The binder covered a helical surface on a DUF4142 domain-containing protein from a Betaproteobacteria bacterium, where hydrophobic side chains lay among charged ones. The binder was a nanobody, numbered here sequentially along its chain, as is the target.

Target sequence: MSKINRLSLVASLCLALTGAISAAEGTWQDESQPKPASQGLSRDAQRALICQTVADLAAFQVGMLIRDDARESRQAISPEGMQILRQIRLTEGLASAAFDKLAPQADHDSMYLDAVRKMQAYLNEDRDGADESTRQLVPVCQRTYGQMAAIGELSEDQVQLAEDASRESVAKLTEELQGRPAR

Starting nanobody: QVQLQESGGGLVQAGGSLRVSCAASGRVSGIDIIAWFRQAPGKEREFLAAMLFNGGTDYGDSVRGRFTISRDYAKNSVDLQLDGLRPEDTAVYYCAAVRAAVGPSNPEFYDYWGQGTQVTVSS

Backbone model:
Amino acid sequence: MSKINRLSLVASLCLALTGAISAAEGTWQDESQPKPASQGLSRDAQRALICQTVADLAAFQVGMLIRDDARESRQAISPEGMQILRQIRLTEGLASAAFDKLAPQADHDSMYLDAVRKMQAYLNEDRDGADESTRQLVPVCQRTYGQMAAIGELSEDQVQLAEDASRESVAKLTEELQGRPAR
Amino acid sequence: QVQLQESGGGLVQAGGSLRVSCAASGRVSGIDIIAWFRQAPGKEREFLAAMLFNGGTDYGDSVRGRFTISRDYAKNSVDLQLDGLRPEDTAVYYCAAVRAAVGPSNPEFYDYWGQGTQVTVSS
């Protein structure tokens, strides 16, 4: 079994993405909670928020897979896996920057936390569906916000912050796997 | 970037309960783990519990079954319910966070720390 196959959660995203946004919205709502804070957002702002949340989950899952694979195989840390993780972390930061641009009057922190709550409820209700939605959405989110950054539509300061955060996250996991703290 | 503030510590009699809370503020996206540690005088920091980004939890052996970690999304807090308290649970309780899917029990991997809240258990 290759490390590439264990990381295929991200790579199998060429499947049709029909209903992914709709499933995320419908499944992430919790009847016992106040109405979602995302009401009143433009469609593009809602997508940015969903992408930020999905990228956070995907990065966590990929990080766990890299760590588990390194323990089982005793092989050197996979550079390909770390690059996949870095790109997903970058996408989270870029989607966050896009949300600030698209909804500058919104309470971003509150809306992000509400989106995380909905994602958690979806994971508890239908883990396989949530994992599939994540796999379908990540490459769409990467292309969307990668393009926005590439054509200068996002704040350069926020793009740099996202780049720095992505490198730091990868460096931290690398340090754990090598058994040495960061200096 | 991220600021953590603990609350809810205090004095409690043995066998009692207490709830400590960790409020996070600032840039909270991308945090993979929020965890609770404690440090008694003259001892190293001890891992108590962690809340993972996916809702998973992990517990230190000494507190499994007595302490419960939970998340309050309305308050943006990660809380630790301390039940069945004993004098040896007396310590400063710390909240910590990290932006990486590291193993949760090693305090050296955490980048953000609160100031701590004192829990004192009297006999």

The nanobody's CDR1 loop lay against target D56, R89, E92 and Y112, CDR2 covered the patch around target L57, F60, V116 and M119, and CDR3 reached target R67, K172 and E176. All structures and effects on binding below are computed estimates, not measurements.

## Trial 1: D32K, F53N

Binder D32 paired with target R89, while F53 rested on target D56, L57, F60, V116 and M119. The mutations were predicted to make binding much weaker. No reliable binding pose emerged. Lysine probably repelled R89, and asparagine was probably too small and polar for the hydrophobic patch.

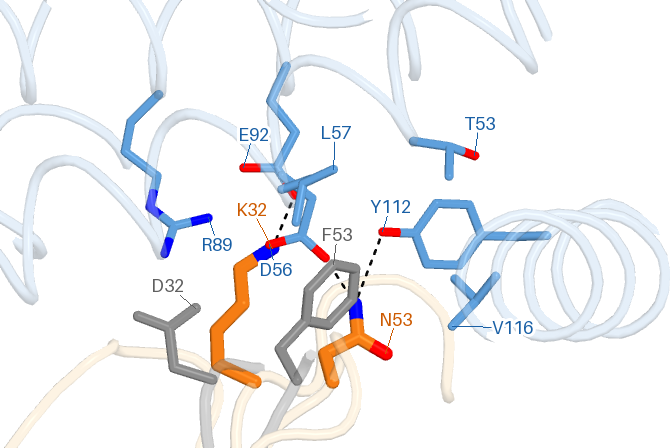
F53N and D32K near target L57, R89 and V116, with old side chains gray, new ones orange and target residues blue. The close-ups each come from a single predicted structure, whose polar contacts are dashed; only those that persist from model to model count as bonds in the text.

## Trial 2: G30D, L52M, F109L

The backbone of binder G30 hydrogen-bonded to target D56, while L52 touched target F60 and F109 touched target E176. The computed verdict was strongly detrimental. The pose was uncertain, but an aspartate beside D56 may have brought repulsion.

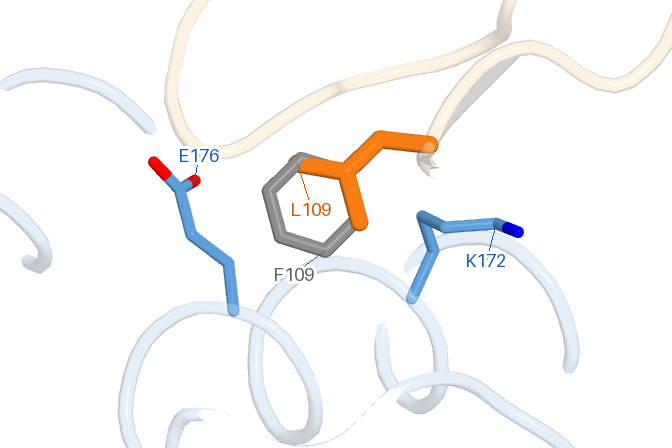
F109L, overlaid on the earlier pose, with target K172 and E176.

## Trial 3: L52I, R99E, A100P

Besides L52 on target F60, these mutations replaced R99, whose backbone bonded to target S169, and A100, which touched target K172. Relative to the current lead, the predicted interaction was far weaker. The variant could not be placed reliably; proline may have distorted CDR3.

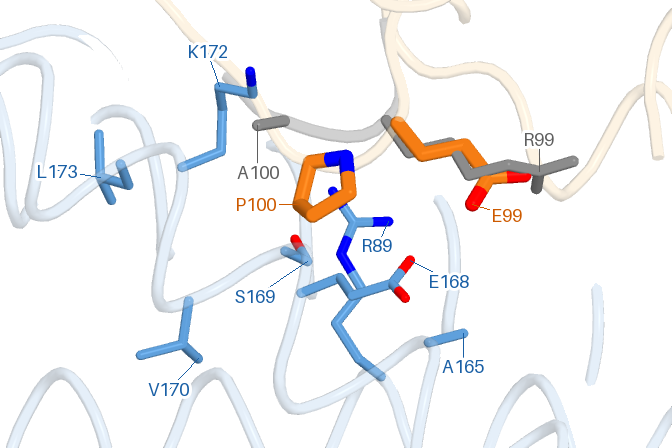
A100P and R99E, overlaid on the earlier pose, with target S169 and K172.

## Trial 4: S29Y, L52I, G55Q

Binder S29 hydrogen-bonded to target Q52 and E92 and touched Y112. L52 met target F60, and G55 grazed target Q120. The model suggested much looser binding, without a dependable pose. L52I also appeared in trial 3, making its branched side chain a suspect, though it was never tested alone.

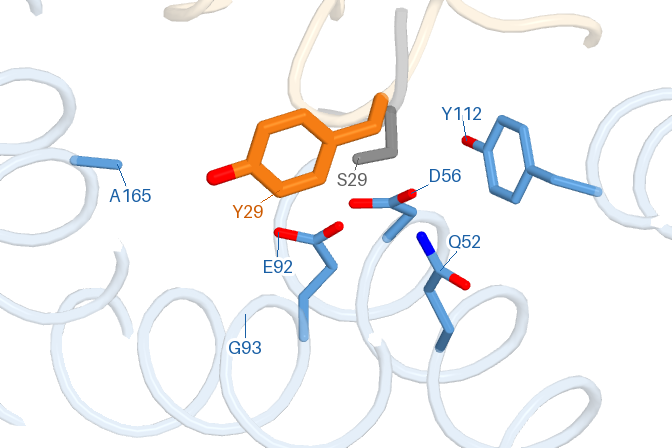
S29Y, overlaid on the earlier pose, with target Q52, E92 and Y112.

## Trial 5: S29Q, F109T

These mutations replaced the serine bonded to target Q52 and E92 and the phenylalanine against target E176. They were predicted to strengthen binding, and the variant became the current lead. Q29 lay against target E92 and Y112, and T109 formed a backbone hydrogen bond to target K172. However, the serine's hydrogen bonds disappeared, as did those from binder G30 and G103, so the contacts did not readily explain the gain.

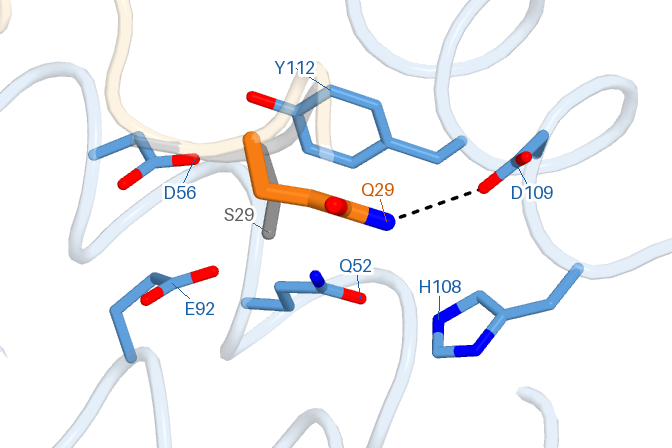
S29Q with target Q52, E92 and Y112.

## Trial 6: F53M, A101V, V102E

Binder F53 covered the hydrophobic patch, A101 sat against target F60, G63 and M64, and V102 contacted target R67 and E176. The variant was computed to be highly unfavorable and had no trustworthy pose. Methionine lacked the ring's broad face, and glutamate may have repelled E176.

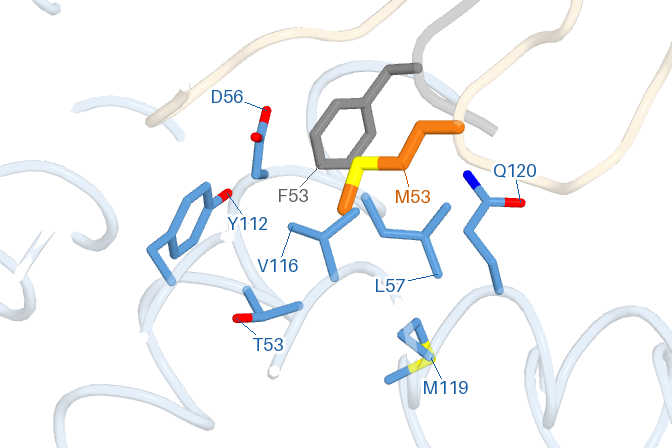
F53M with target L57, V116 and M119.

## Trial 7: V28I, D58E, T109F

Binder V28 touched target Y112, D58 had no steady partner, and T109 bonded to target K172. The predicted interaction grew stronger, and all three mutations were carried forward. I28 reached target D109, Y112 and L113, the restored F109 lay on target E175 and E176, and E58 still had no steady contact. Binder G30 and G103 regained their hydrogen bonds. The larger nonpolar side chains plausibly helped by burying more surface.

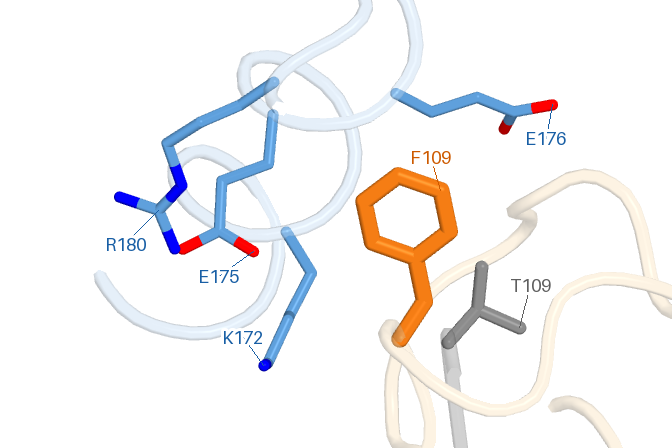
T109F with target K172, E175 and E176.

## Trial 8: L52F, F53Q, G103D

Binder L52 and F53 shared target F60, and the G103 backbone bonded to target E176. The modeled complex pointed to much looser binding. F52 kept F60, and D103 gained salt bridges to target R71 and R180, but Q53 lost target L57, V116 and M119. The new charge pairs apparently could not repay that loss of hydrophobic contact.

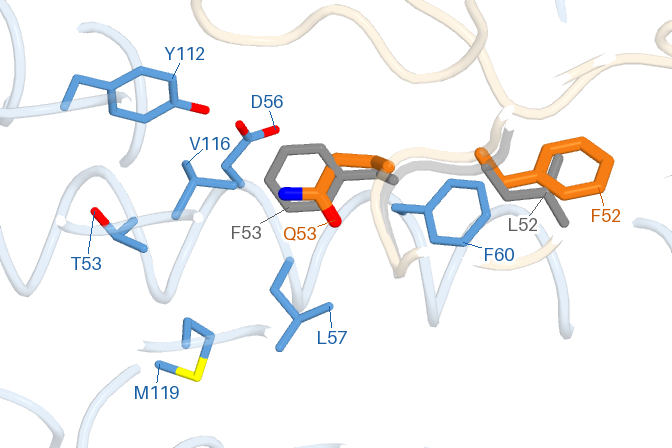
F53Q and L52F with target L57, F60 and V116.

## Trial 9: G103N, E108D

Binder G103 bonded to target E176, while E108 only brushed target P181 and A182. Predicted binding was essentially unchanged, and the current lead stayed. N103 kept the hydrogen bond, probably because it required only the backbone, and D108 had no steady partner.

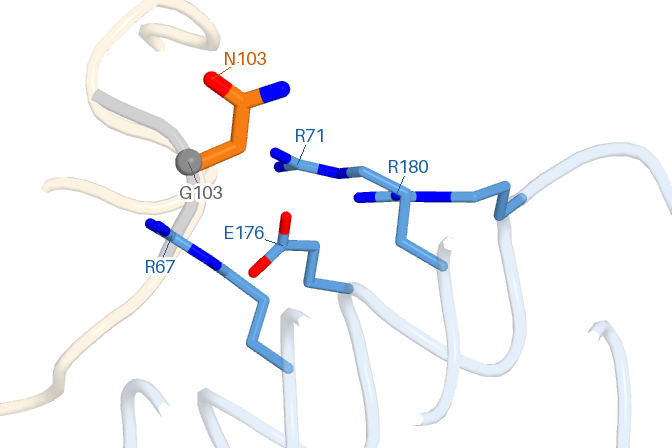
G103N with target R67, R71 and E176.

## Trial 10: A100D, E108V

Binder A100 rested against target K172, and E108 lay at the rim near target P181. The pair was predicted to be severely detrimental, and the pose became uncertain. Despite the nearby lysine, burying an aspartate where a methyl group had fitted may have been costly.

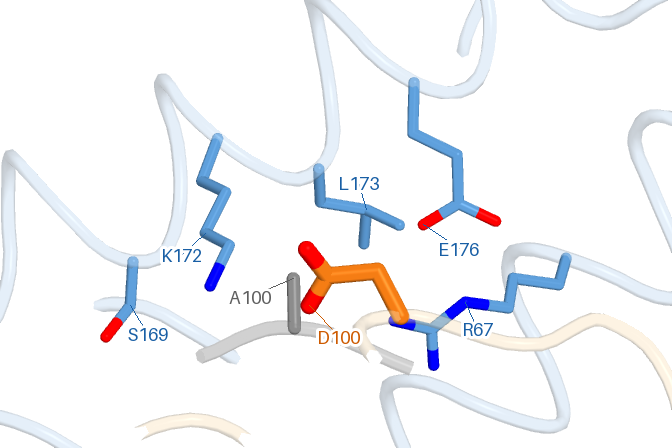
A100D with target K172, L173 and E176.

## Trial 11: I28T, F53Y, E108W

Binder I28 touched target D109, Y112 and L113, F53 occupied the hydrophobic patch, and E108 grazed the rim. The computed interaction was far weaker than the current lead's, with no credible pose. Even a hydroxyl on the ring at 53 may have been unwelcome, although either accompanying mutation could have been responsible.

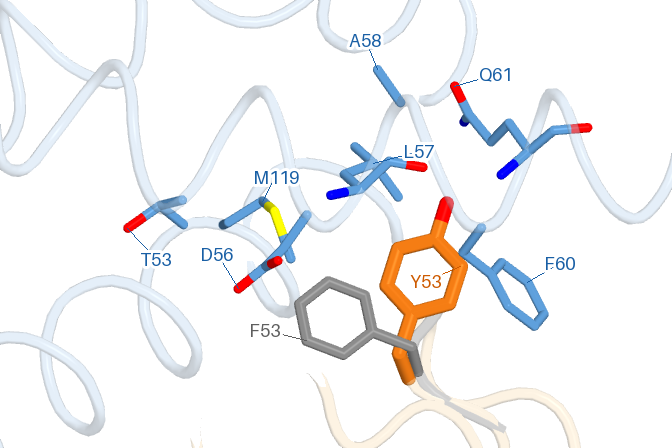
F53Y, overlaid on the earlier pose, with target L57, F60 and M119.

## Trial 12: G30L, D32E

Binder G30 bonded to target D56, and D32 contacted target F60 and R89. The model indicated a large loss of binding. L30 made no steady contact, and binder I28 slipped off target D109 and Y112. E32 kept its partners but approached the like charges of target D56 and E92. Added bulk and repulsion probably displaced CDR1.

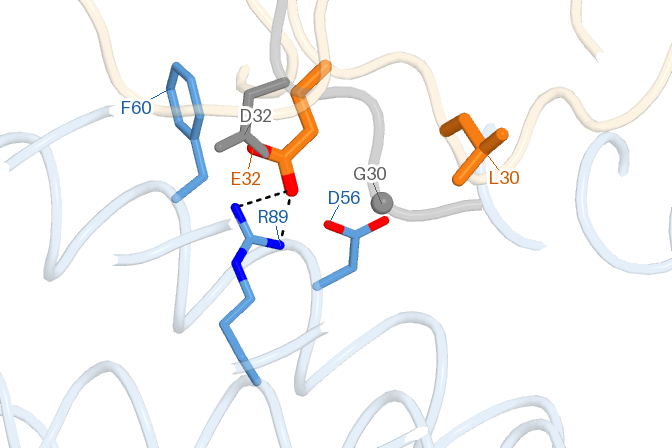
D32E and G30L with target D56, F60 and R89.

## Trial 13: I28K, A101Q, F109Y

Binder I28 lay on target D109, Y112 and L113, A101 on target F60, G63 and M64, and F109 on target E175 and E176. The mutations were predicted to weaken binding greatly. Q101 kept the alanine's partners and Y109 kept E176, but K28 moved to form a salt bridge with target D100. The binder's G30 left target D56 and its D32 left target F60, suggesting that a rearranged CDR1 was the main cost.

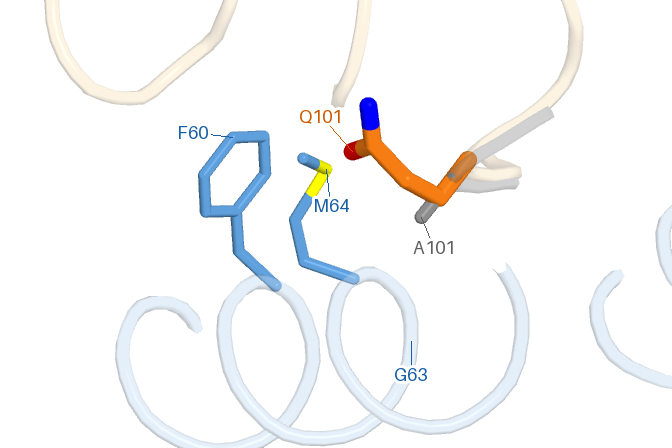
A101Q with target F60, G63 and M64.

## Trial 14: Q29R, V102H, D111E

Binder Q29 touched target Y112, V102 contacted target R67, K172 and E176, and D111 paired with target K172. The predicted effect was strongly harmful. R29 gained a hydrogen bond to target H108 and a salt bridge to target D109. H102, however, only rested against R67, and E111 kept its salt bridge while nearing target E168. A loosened CDR3 may have outweighed the arginine's gains.

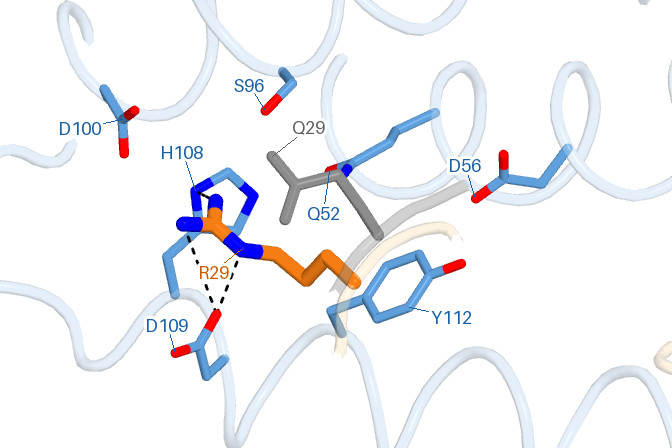
Q29R with target H108, D109 and Y112.

## Trial 15: P104L, E108P

Binder P104 skimmed target R67, and E108 skimmed target P181 and A182. The modeled interaction was much weaker, and no reliable pose was found. Such slight contacts could not explain this; removing one proline and adding another may have reshaped CDR3.

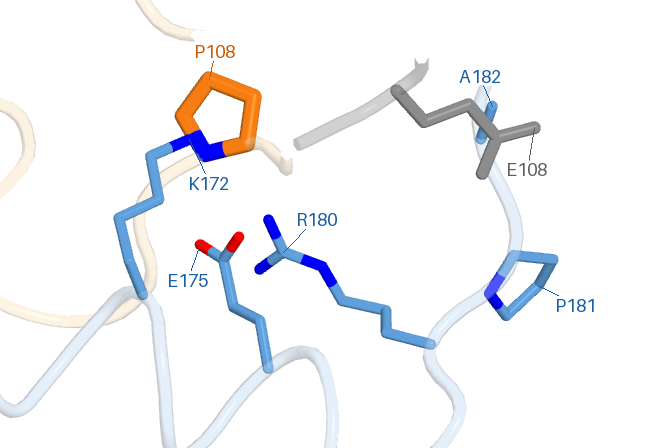
E108P, overlaid on the earlier pose, with target P181 and A182.

## Trial 16: I28V, Q29Y, G103D

Binder I28 touched target D109, Y112 and L113, Q29 touched target Y112, and G103 bonded to target E176. The model suggested tighter binding, and this variant became the current lead. Y29 lay against target H108, D109 and Y112 and hydrogen-bonded to the first two, while binder G30 gained a backbone bond to Y112. V28 kept only D109, and D103 retained its backbone bond despite the like charge of E176.

Tyrosine, offering both a ring and a hydroxyl, was the likeliest source of the gain. Y29 and D103 had appeared in trials 4 and 8 respectively, where their companion mutations may have caused the losses.

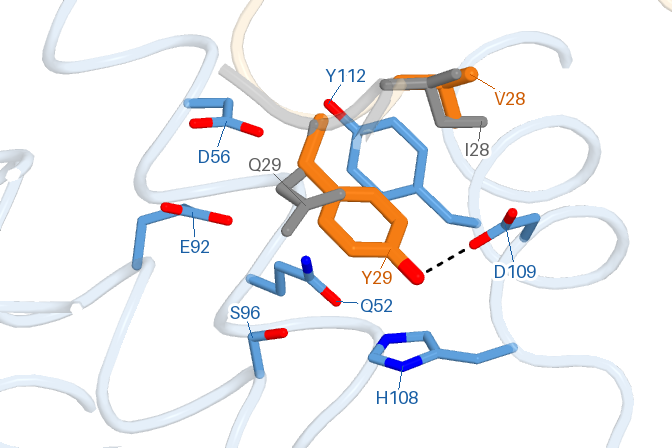
Q29Y and I28V with target H108, D109 and Y112.

## Trial 17: G30R, N54M, V102Q

Binder G30 bonded to target D56 and Y112, N54 touched target F60, and V102 contacted target R67, K172 and E176. Binding was predicted to become far weaker, with no convincing pose. Arginine probably crowded a position suited to glycine, though the other mutations may have contributed.

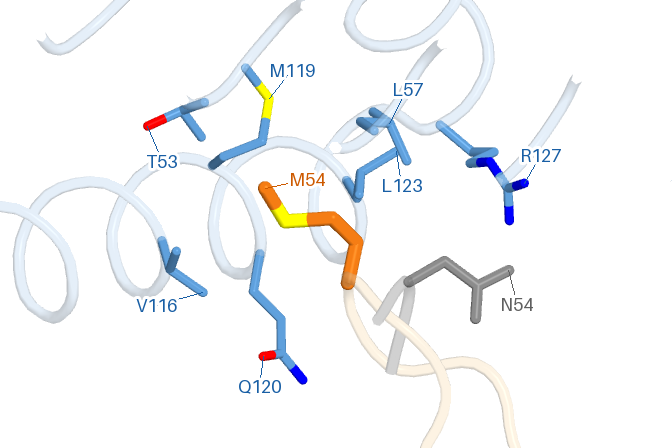
N54M with target L57, Q120 and L123.

## What the target wants

The best design came from trial 16. It differed from the start by S29Y, D58E and G103D, and was predicted to bind far better, with a confidently modeled interface.

Final nanobody: QVQLQESGGGLVQAGGSLRVSCAASGRVYGIDIIAWFRQAPGKEREFLAAMLFNGGTEYGDSVRGRFTISRDYAKNSVDLQLDGLRPEDTAVYYCAAVRAAVDPSNPEFYDYWGQGTQVTVSS

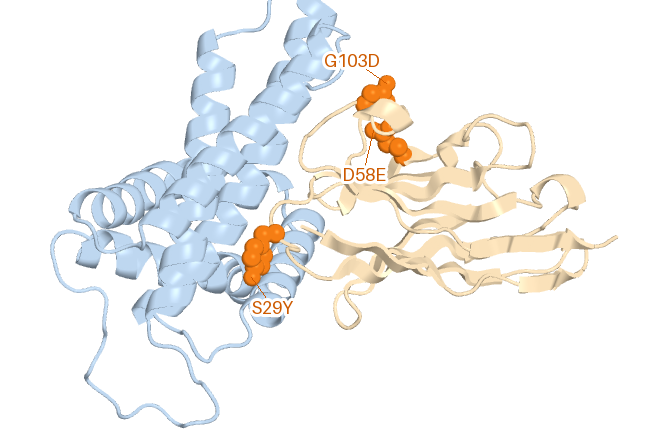
The final complex, with the target pale blue, the binder pale orange and side chains that differ from the start as orange spheres.

Because mutations always came in groups, individual preferences remain inferences. The predictions favor a hydrophobic center, with binder F53 on target L57, F60, V116 and M119, flanked by binder L52 and A101. In CDR1 they favor valine or isoleucine at 28, tyrosine at 29 against target H108, D109 and Y112, glycine at 30 beside target D56, and a short acid at 32 facing target R89. In CDR3 they favor compact nonpolar side chains at 100 and 102, phenylalanine at 109 against target E176, and aspartate at 111 facing target K172. Binder position 103, which bonded through its backbone, accepted glycine, asparagine or aspartate.

The predictions argue against replacing F53, adding any side chain at 30, moving prolines within CDR3, or giving up close packing for a new salt bridge.